Mutating an antibody Fv against a leotiomyceta nitrilase

This site on a leotiomyceta nitrilase posed a mixed chemical problem: tryptophans and leucines offered greasy surface to cover, but among them lay acids and an arginine, which are costly to bury without polar partners. All structures and binding outcomes here were computed, and none was measured in an assay.

Target: MSSSSKVRVAVTQAEPVWLDLAGAVKKTCDLIQEAAQEGAQLIAFPECWIPGYPCWIWTRLVDFDLNVKYIKNSIKLNSPEMKTIQKCALENNITVSLGFSENDNDSIYIAQAMIGADGEIKTHRRR

Starting Fv: VH: QVQLVQSGAEVKKPGSSVKVSCKASGGTSSMYAISWVRQAPGQGLEWMGRILMMFGTKNYAQKFQGRVTITADKSTSTAYMELSSLRSEDTAVYYCARIPLRPYHPYLEMEYWGQGTLVTVSS VL: DIQMTQSPSSVSASVGDRVTITCRASQGIDDYLAWYQQTPGKAPKLLIYAADSLYSGVPSRFSGSGSGTDFTLTISSLQPEDFATYYCQQTYGEPDTFGPGTKVDIK

HC and LC mark the antibody's heavy and light chains, each numbered sequentially; unmarked residues belong to the target. Each candidate was built on, and compared with, the baseline, meaning the best design so far.

1. HC Ser30→Phe + LC Thr91→Asp + LC Glu94→Ser was expected to weaken the complex greatly. HC Ser30 had hydrogen-bonded to Glu15 and Trp18, while LC Thr91 made a backbone hydrogen bond and LC Glu94 a salt bridge to Arg60. No reliable pose emerged, but losing polar side chains at both patches plausibly hurt.

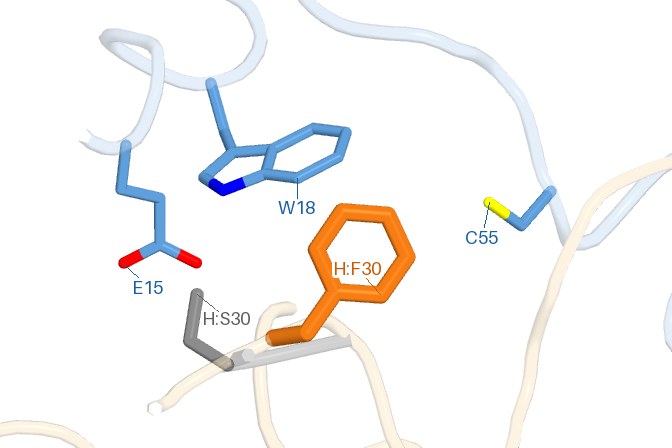
HC Ser30→Phe overlaid on the baseline pose near Glu15, Trp18 and Cys55, with the old side chain gray, the new orange and the target blue. Dashes in these pictures mark polar contacts in a single prediction; the discussion ignores those that don't recur across predictions.

2. With HC Phe55→Trp + HC Leu101→Asp + LC Thr91→Val, the predicted interaction was badly undermined. HC Phe55, in CDR-H2, had nestled against Leu19, Trp56 and Leu66. A larger ring might have crowded them, and the new acid sat near nonpolar surface, but the pose was too uncertain to assign blame.

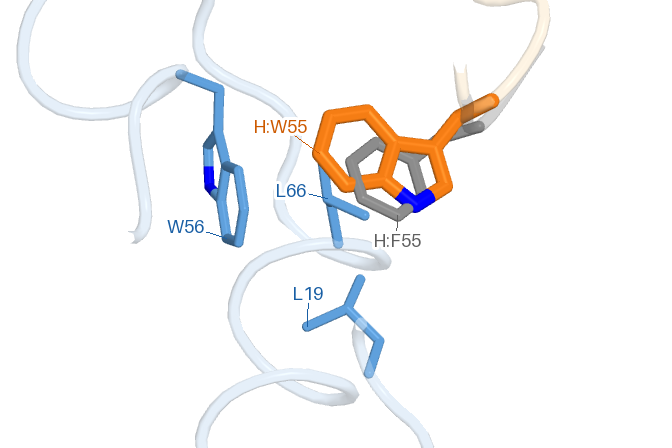
HC Phe55→Trp beside Leu19, Trp56 and Leu66.

3. The HC Leu101→His + LC Tyr92→Ile + LC Glu94→Leu candidate bound far worse, according to the prediction. HC Leu101 had only grazed the target, whereas both CDR-L3 residues engaged Arg60. The model could not place this candidate reliably; leucine, though, cannot replace a salt bridge.

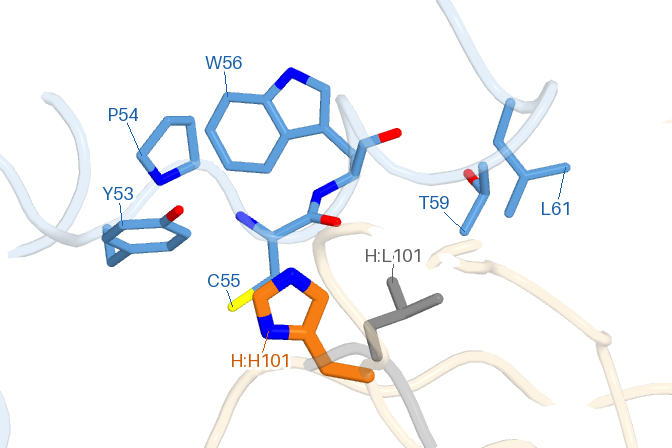
HC Leu101→His overlaid on the baseline pose near Cys55, Thr59 and Leu61.

4. HC Leu52→Asn: predicted binding held roughly steady. The leucine had no consistent contact, and the asparagine merely brushed Trp56. Small gains and losses elsewhere seemed to cancel, and the starting design remained the baseline.

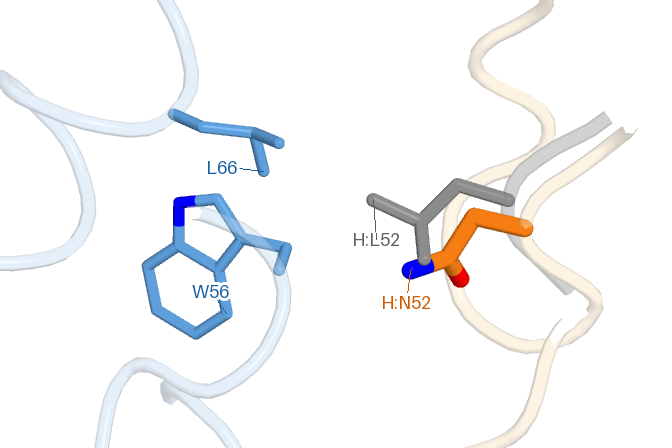
HC Leu52→Asn near Trp56 and Leu66.

5. HC Leu52→Asn + HC Phe55→Asp + LC Gly93→Leu severely compromised predicted affinity, leaving no trustworthy pose. The first mutation had been harmless alone. A carboxylate facing Leu19, Trp56 and Leu66 was the natural suspect, although added bulk at LC 93, beside Arg60, could also have contributed.

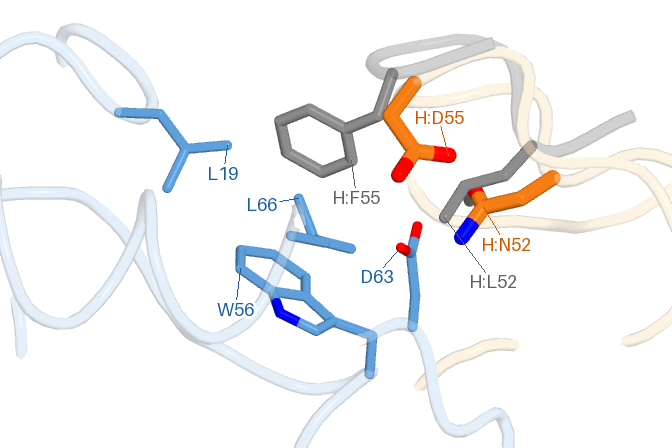
HC Phe55→Asp and HC Leu52→Asn near Leu19, Trp56, Asp63 and Leu66.

6. HC Ser29→Gly + HC Phe55→Tyr + LC Tyr92→Leu was predicted to leave the Fv less able to bind. HC Ser29 had only skimmed Glu15, tyrosine preserved the HC 55 ring, and LC Tyr92 had bound Arg60 through backbone. Those contacts offered no clear explanation, and the new pose was uncertain.

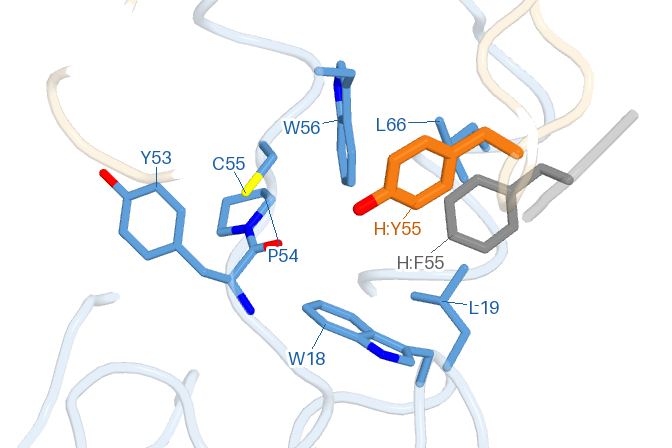
HC Phe55→Tyr near Leu19, Trp56 and Leu66.

7. HC Phe55→Leu + HC Arg102→Asn + HC Tyr104→Arg was expected to weaken the complex sharply. This removed the rings lying against Trp56 and Trp58, along with an arginine that made only glancing contact. Lost aromatic packing was a plausible cause, with no dependable structure to confirm it.

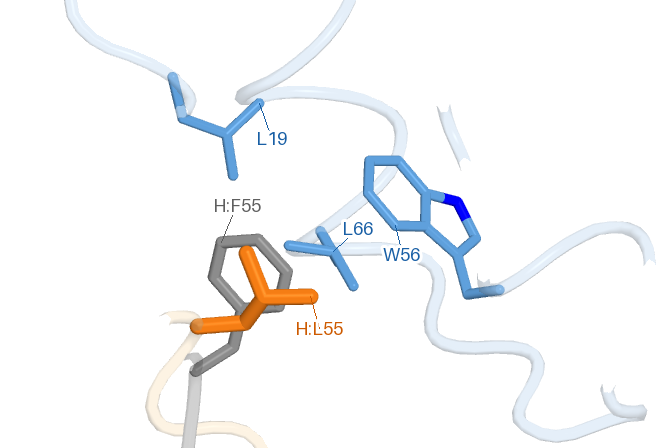
HC Phe55→Leu beside Leu19, Trp56 and Leu66.

8. Due to LC Glu94→Lys alone, the modelled interaction was severely undermined, and no credible pose remained. The glutamate had packed against Arg60 and formed a salt bridge with it. Reversing the charge presumably turned attraction into repulsion.

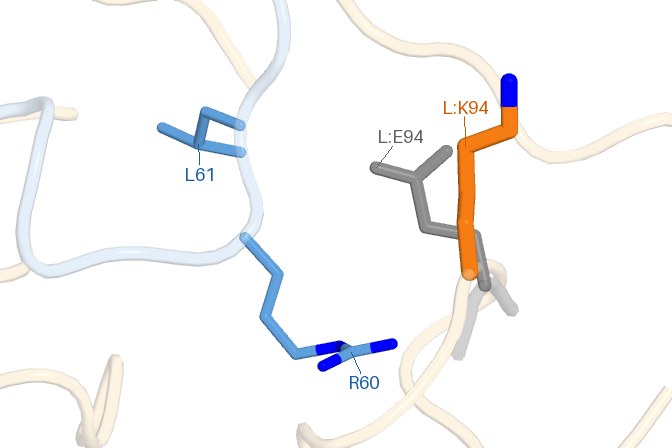
LC Glu94→Lys near Arg60 and Leu61.

9. The HC Met54→Phe + HC Tyr104→His + LC Tyr92→Asp candidate was predicted to bind better and became the baseline. HC Phe54 kept the packing on Trp18. In CDR-H3, HC His104 exchanged the tyrosine's Trp58 contact for Tyr53 packing and a hydrogen bond to Glu47, while HC Arg102 and HC Pro106 engaged Trp58. LC Asp92 added a salt bridge to Arg60. Any of the three mutations could have driven the gain.

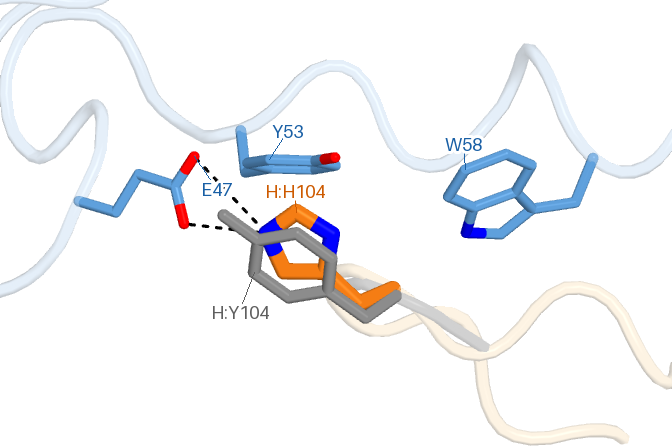
HC Tyr104→His near Glu47, Tyr53 and Trp58, with the old binder overlaid on the new pose.

10. HC Ser30→Arg: predicted binding deteriorated. The arginine kept the backbone hydrogen bond to Glu15 and replaced the serine's side-chain bond with a salt bridge. However, HC His104 lost its packing on Tyr53 and HC Leu108 on Thr59, suggesting that accommodating the long side chain disturbed CDR-H3's fit.

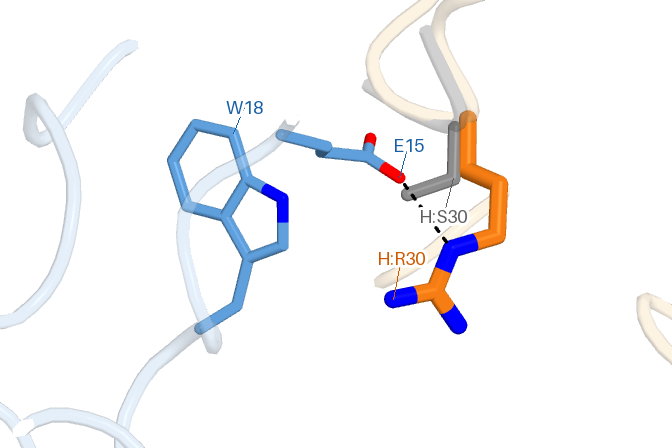
HC Ser30→Arg near Glu15 and Trp18.

11. HC Phe55→Tyr + HC Arg102→His + LC Asp92→Ser largely spared predicted affinity, and the baseline stayed. HC Tyr55 packed where phenylalanine had, and both other positions kept their backbone hydrogen bonds, to Trp58 and Arg60 respectively. The LC 92 salt bridge disappeared without net cost, so it looked dispensable in this combination.

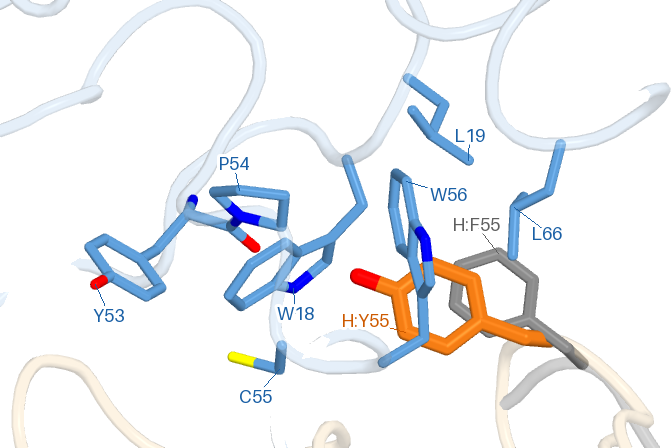
HC Phe55→Tyr beside Leu19, Trp56 and Leu66.

12. HC Phe55→Pro was predicted to leave the Fv far less able to bind, with no convincing pose. Proline removed the aromatic ring covering Leu19, Trp56 and Leu66 and also constrained the backbone. Either effect could have been responsible.

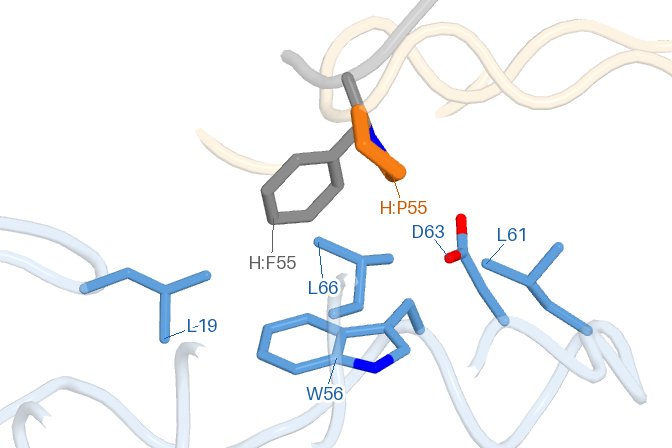
HC Phe55→Pro overlaid on the baseline pose near Leu19, Trp56 and Leu66.

13. HC Thr57→Pro was expected to weaken the complex drastically. The threonine had rested against Leu61 and, in the starting design, hydrogen-bonded to Asp63. Proline lacks both the hydroxyl and the backbone NH and may have distorted CDR-H2, though the pose was too doubtful to tell.

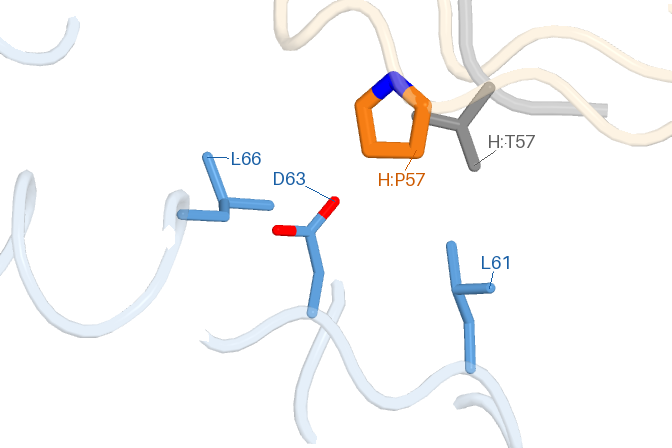
HC Thr57→Pro near Leu61, Asp63 and Leu66.

14. Due to HC Leu101→Glu, the predicted interaction was undermined. The leucine had lightly touched Cys55 and Thr59. Glutamate packed on Cys55 but found no charged partner, and neighboring HC Arg102 lost its backbone hydrogen bond to Trp58. The cost of desolvating an unpaired acid was a likely factor.

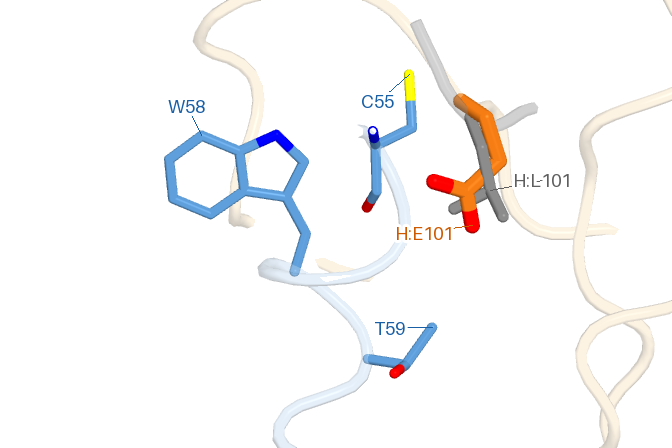
HC Leu101→Glu near Cys55, Trp58 and Thr59.

15. The HC Arg50→Lys + HC His104→Asn + LC Glu94→Asp candidate bound better in the prediction and became the baseline. HC Arg50 and LC Glu94 had by then only grazed Thr59. HC Lys50 hydrogen-bonded to its backbone and packed on Thr59 and Leu61, despite the nearby positive Arg60. LC Asp94 formed a salt bridge to Arg60 as LC Asp92 let go. HC Asn104 lost the Glu47 bond, so the gain probably came from one or both of the other mutations.

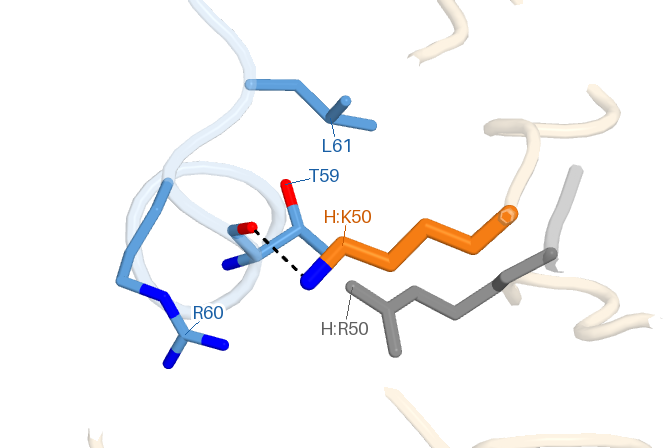
HC Arg50→Lys beside Thr59, Arg60 and Leu61.

16. HC Leu101→Asp + HC Arg102→Asp + LC Gly93→Thr: predicted binding deteriorated steeply. HC Leu101 had been packing on Cys55, Trp56 and Thr59, but aspartate retained only Cys55. HC 102 lost its backbone bond to Trp58, while LC 93 still just brushed Arg60. Adjacent acids seemed ill suited to this uncharged patch, echoing candidate 14.

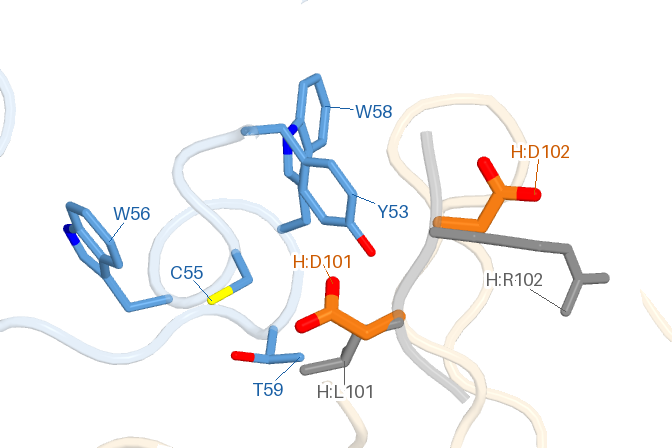
HC Leu101→Asp and HC Arg102→Asp near Cys55, Trp56, Trp58 and Thr59.

17. The HC Asn104→His mutation boosted predicted affinity and was carried forward. Asparagine had only skimmed Tyr53 and Trp58, whereas histidine restored the Glu47 hydrogen bond and Tyr53 packing. This isolated histidine's advantage over asparagine, probably that of a ring able to pack and donate a hydrogen bond at once.

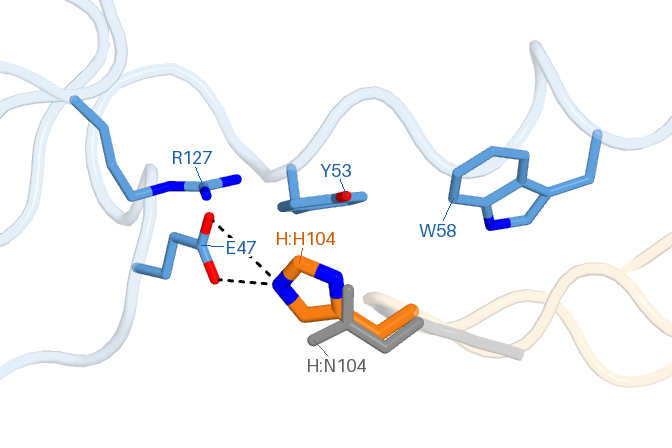
HC Asn104→His near Glu47, Tyr53 and Trp58.

Candidate 17 was the best overall, with a confidently modelled interface and far better predicted binding than the start. Its net mutations were HC Arg50→Lys + HC Met54→Phe + HC Tyr104→His + LC Tyr92→Asp + LC Glu94→Asp.

Final Fv: VH: QVQLVQSGAEVKKPGSSVKVSCKASGGTSSMYAISWVRQAPGQGLEWMGKILMFFGTKNYAQKFQGRVTITADKSTSTAYMELSSLRSEDTAVYYCARIPLRPHHPYLEMEYWGQGTLVTVSS VL: DIQMTQSPSSVSASVGDRVTITCRASQGIDDYLAWYQQTPGKAPKLLIYAADSLYSGVPSRFSGSGSGTDFTLTISSLQPEDFATYYCQQTDGDPDTFGPGTKVDIK

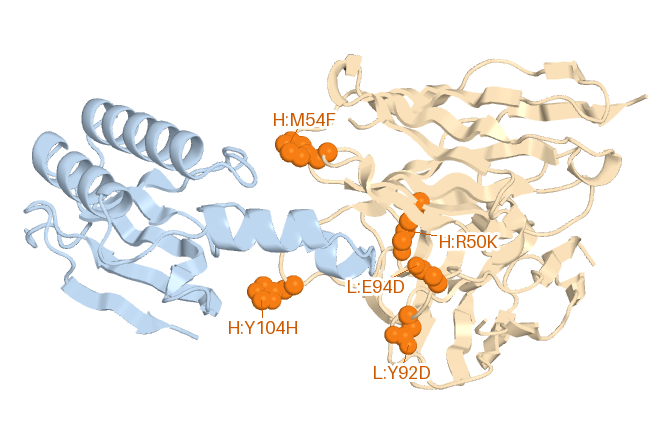
The final complex, with the target pale blue, the binder pale orange and side chains that differ from the start as orange spheres.

The predictions favored nonpolar cover for the greasy surface: phenylalanine at HC 55 against Leu19, Trp56 and Leu66 (tyrosine passed in one combination), HC Met31 and HC Phe54 on Trp18, and HC Leu101, HC Pro106 and HC Leu108 along Cys55, Trp58 and Thr59. They also favored well-fitted polar partners: a small serine at HC 30 for Glu15, histidine at HC 104 for Glu47 and Tyr53, threonine at HC 57 by Asp63, and acids at LC 94 and LC 96 for Arg60. HC Lys50 reached the Thr59 backbone, though its benefit was never isolated.

The changes to avoid, by these predictions, were a positive charge at LC 94, an acid at HC 101, arginine at HC 30, and proline at HC 55 or HC 57. A new salt bridge was not enough by itself to improve predicted binding.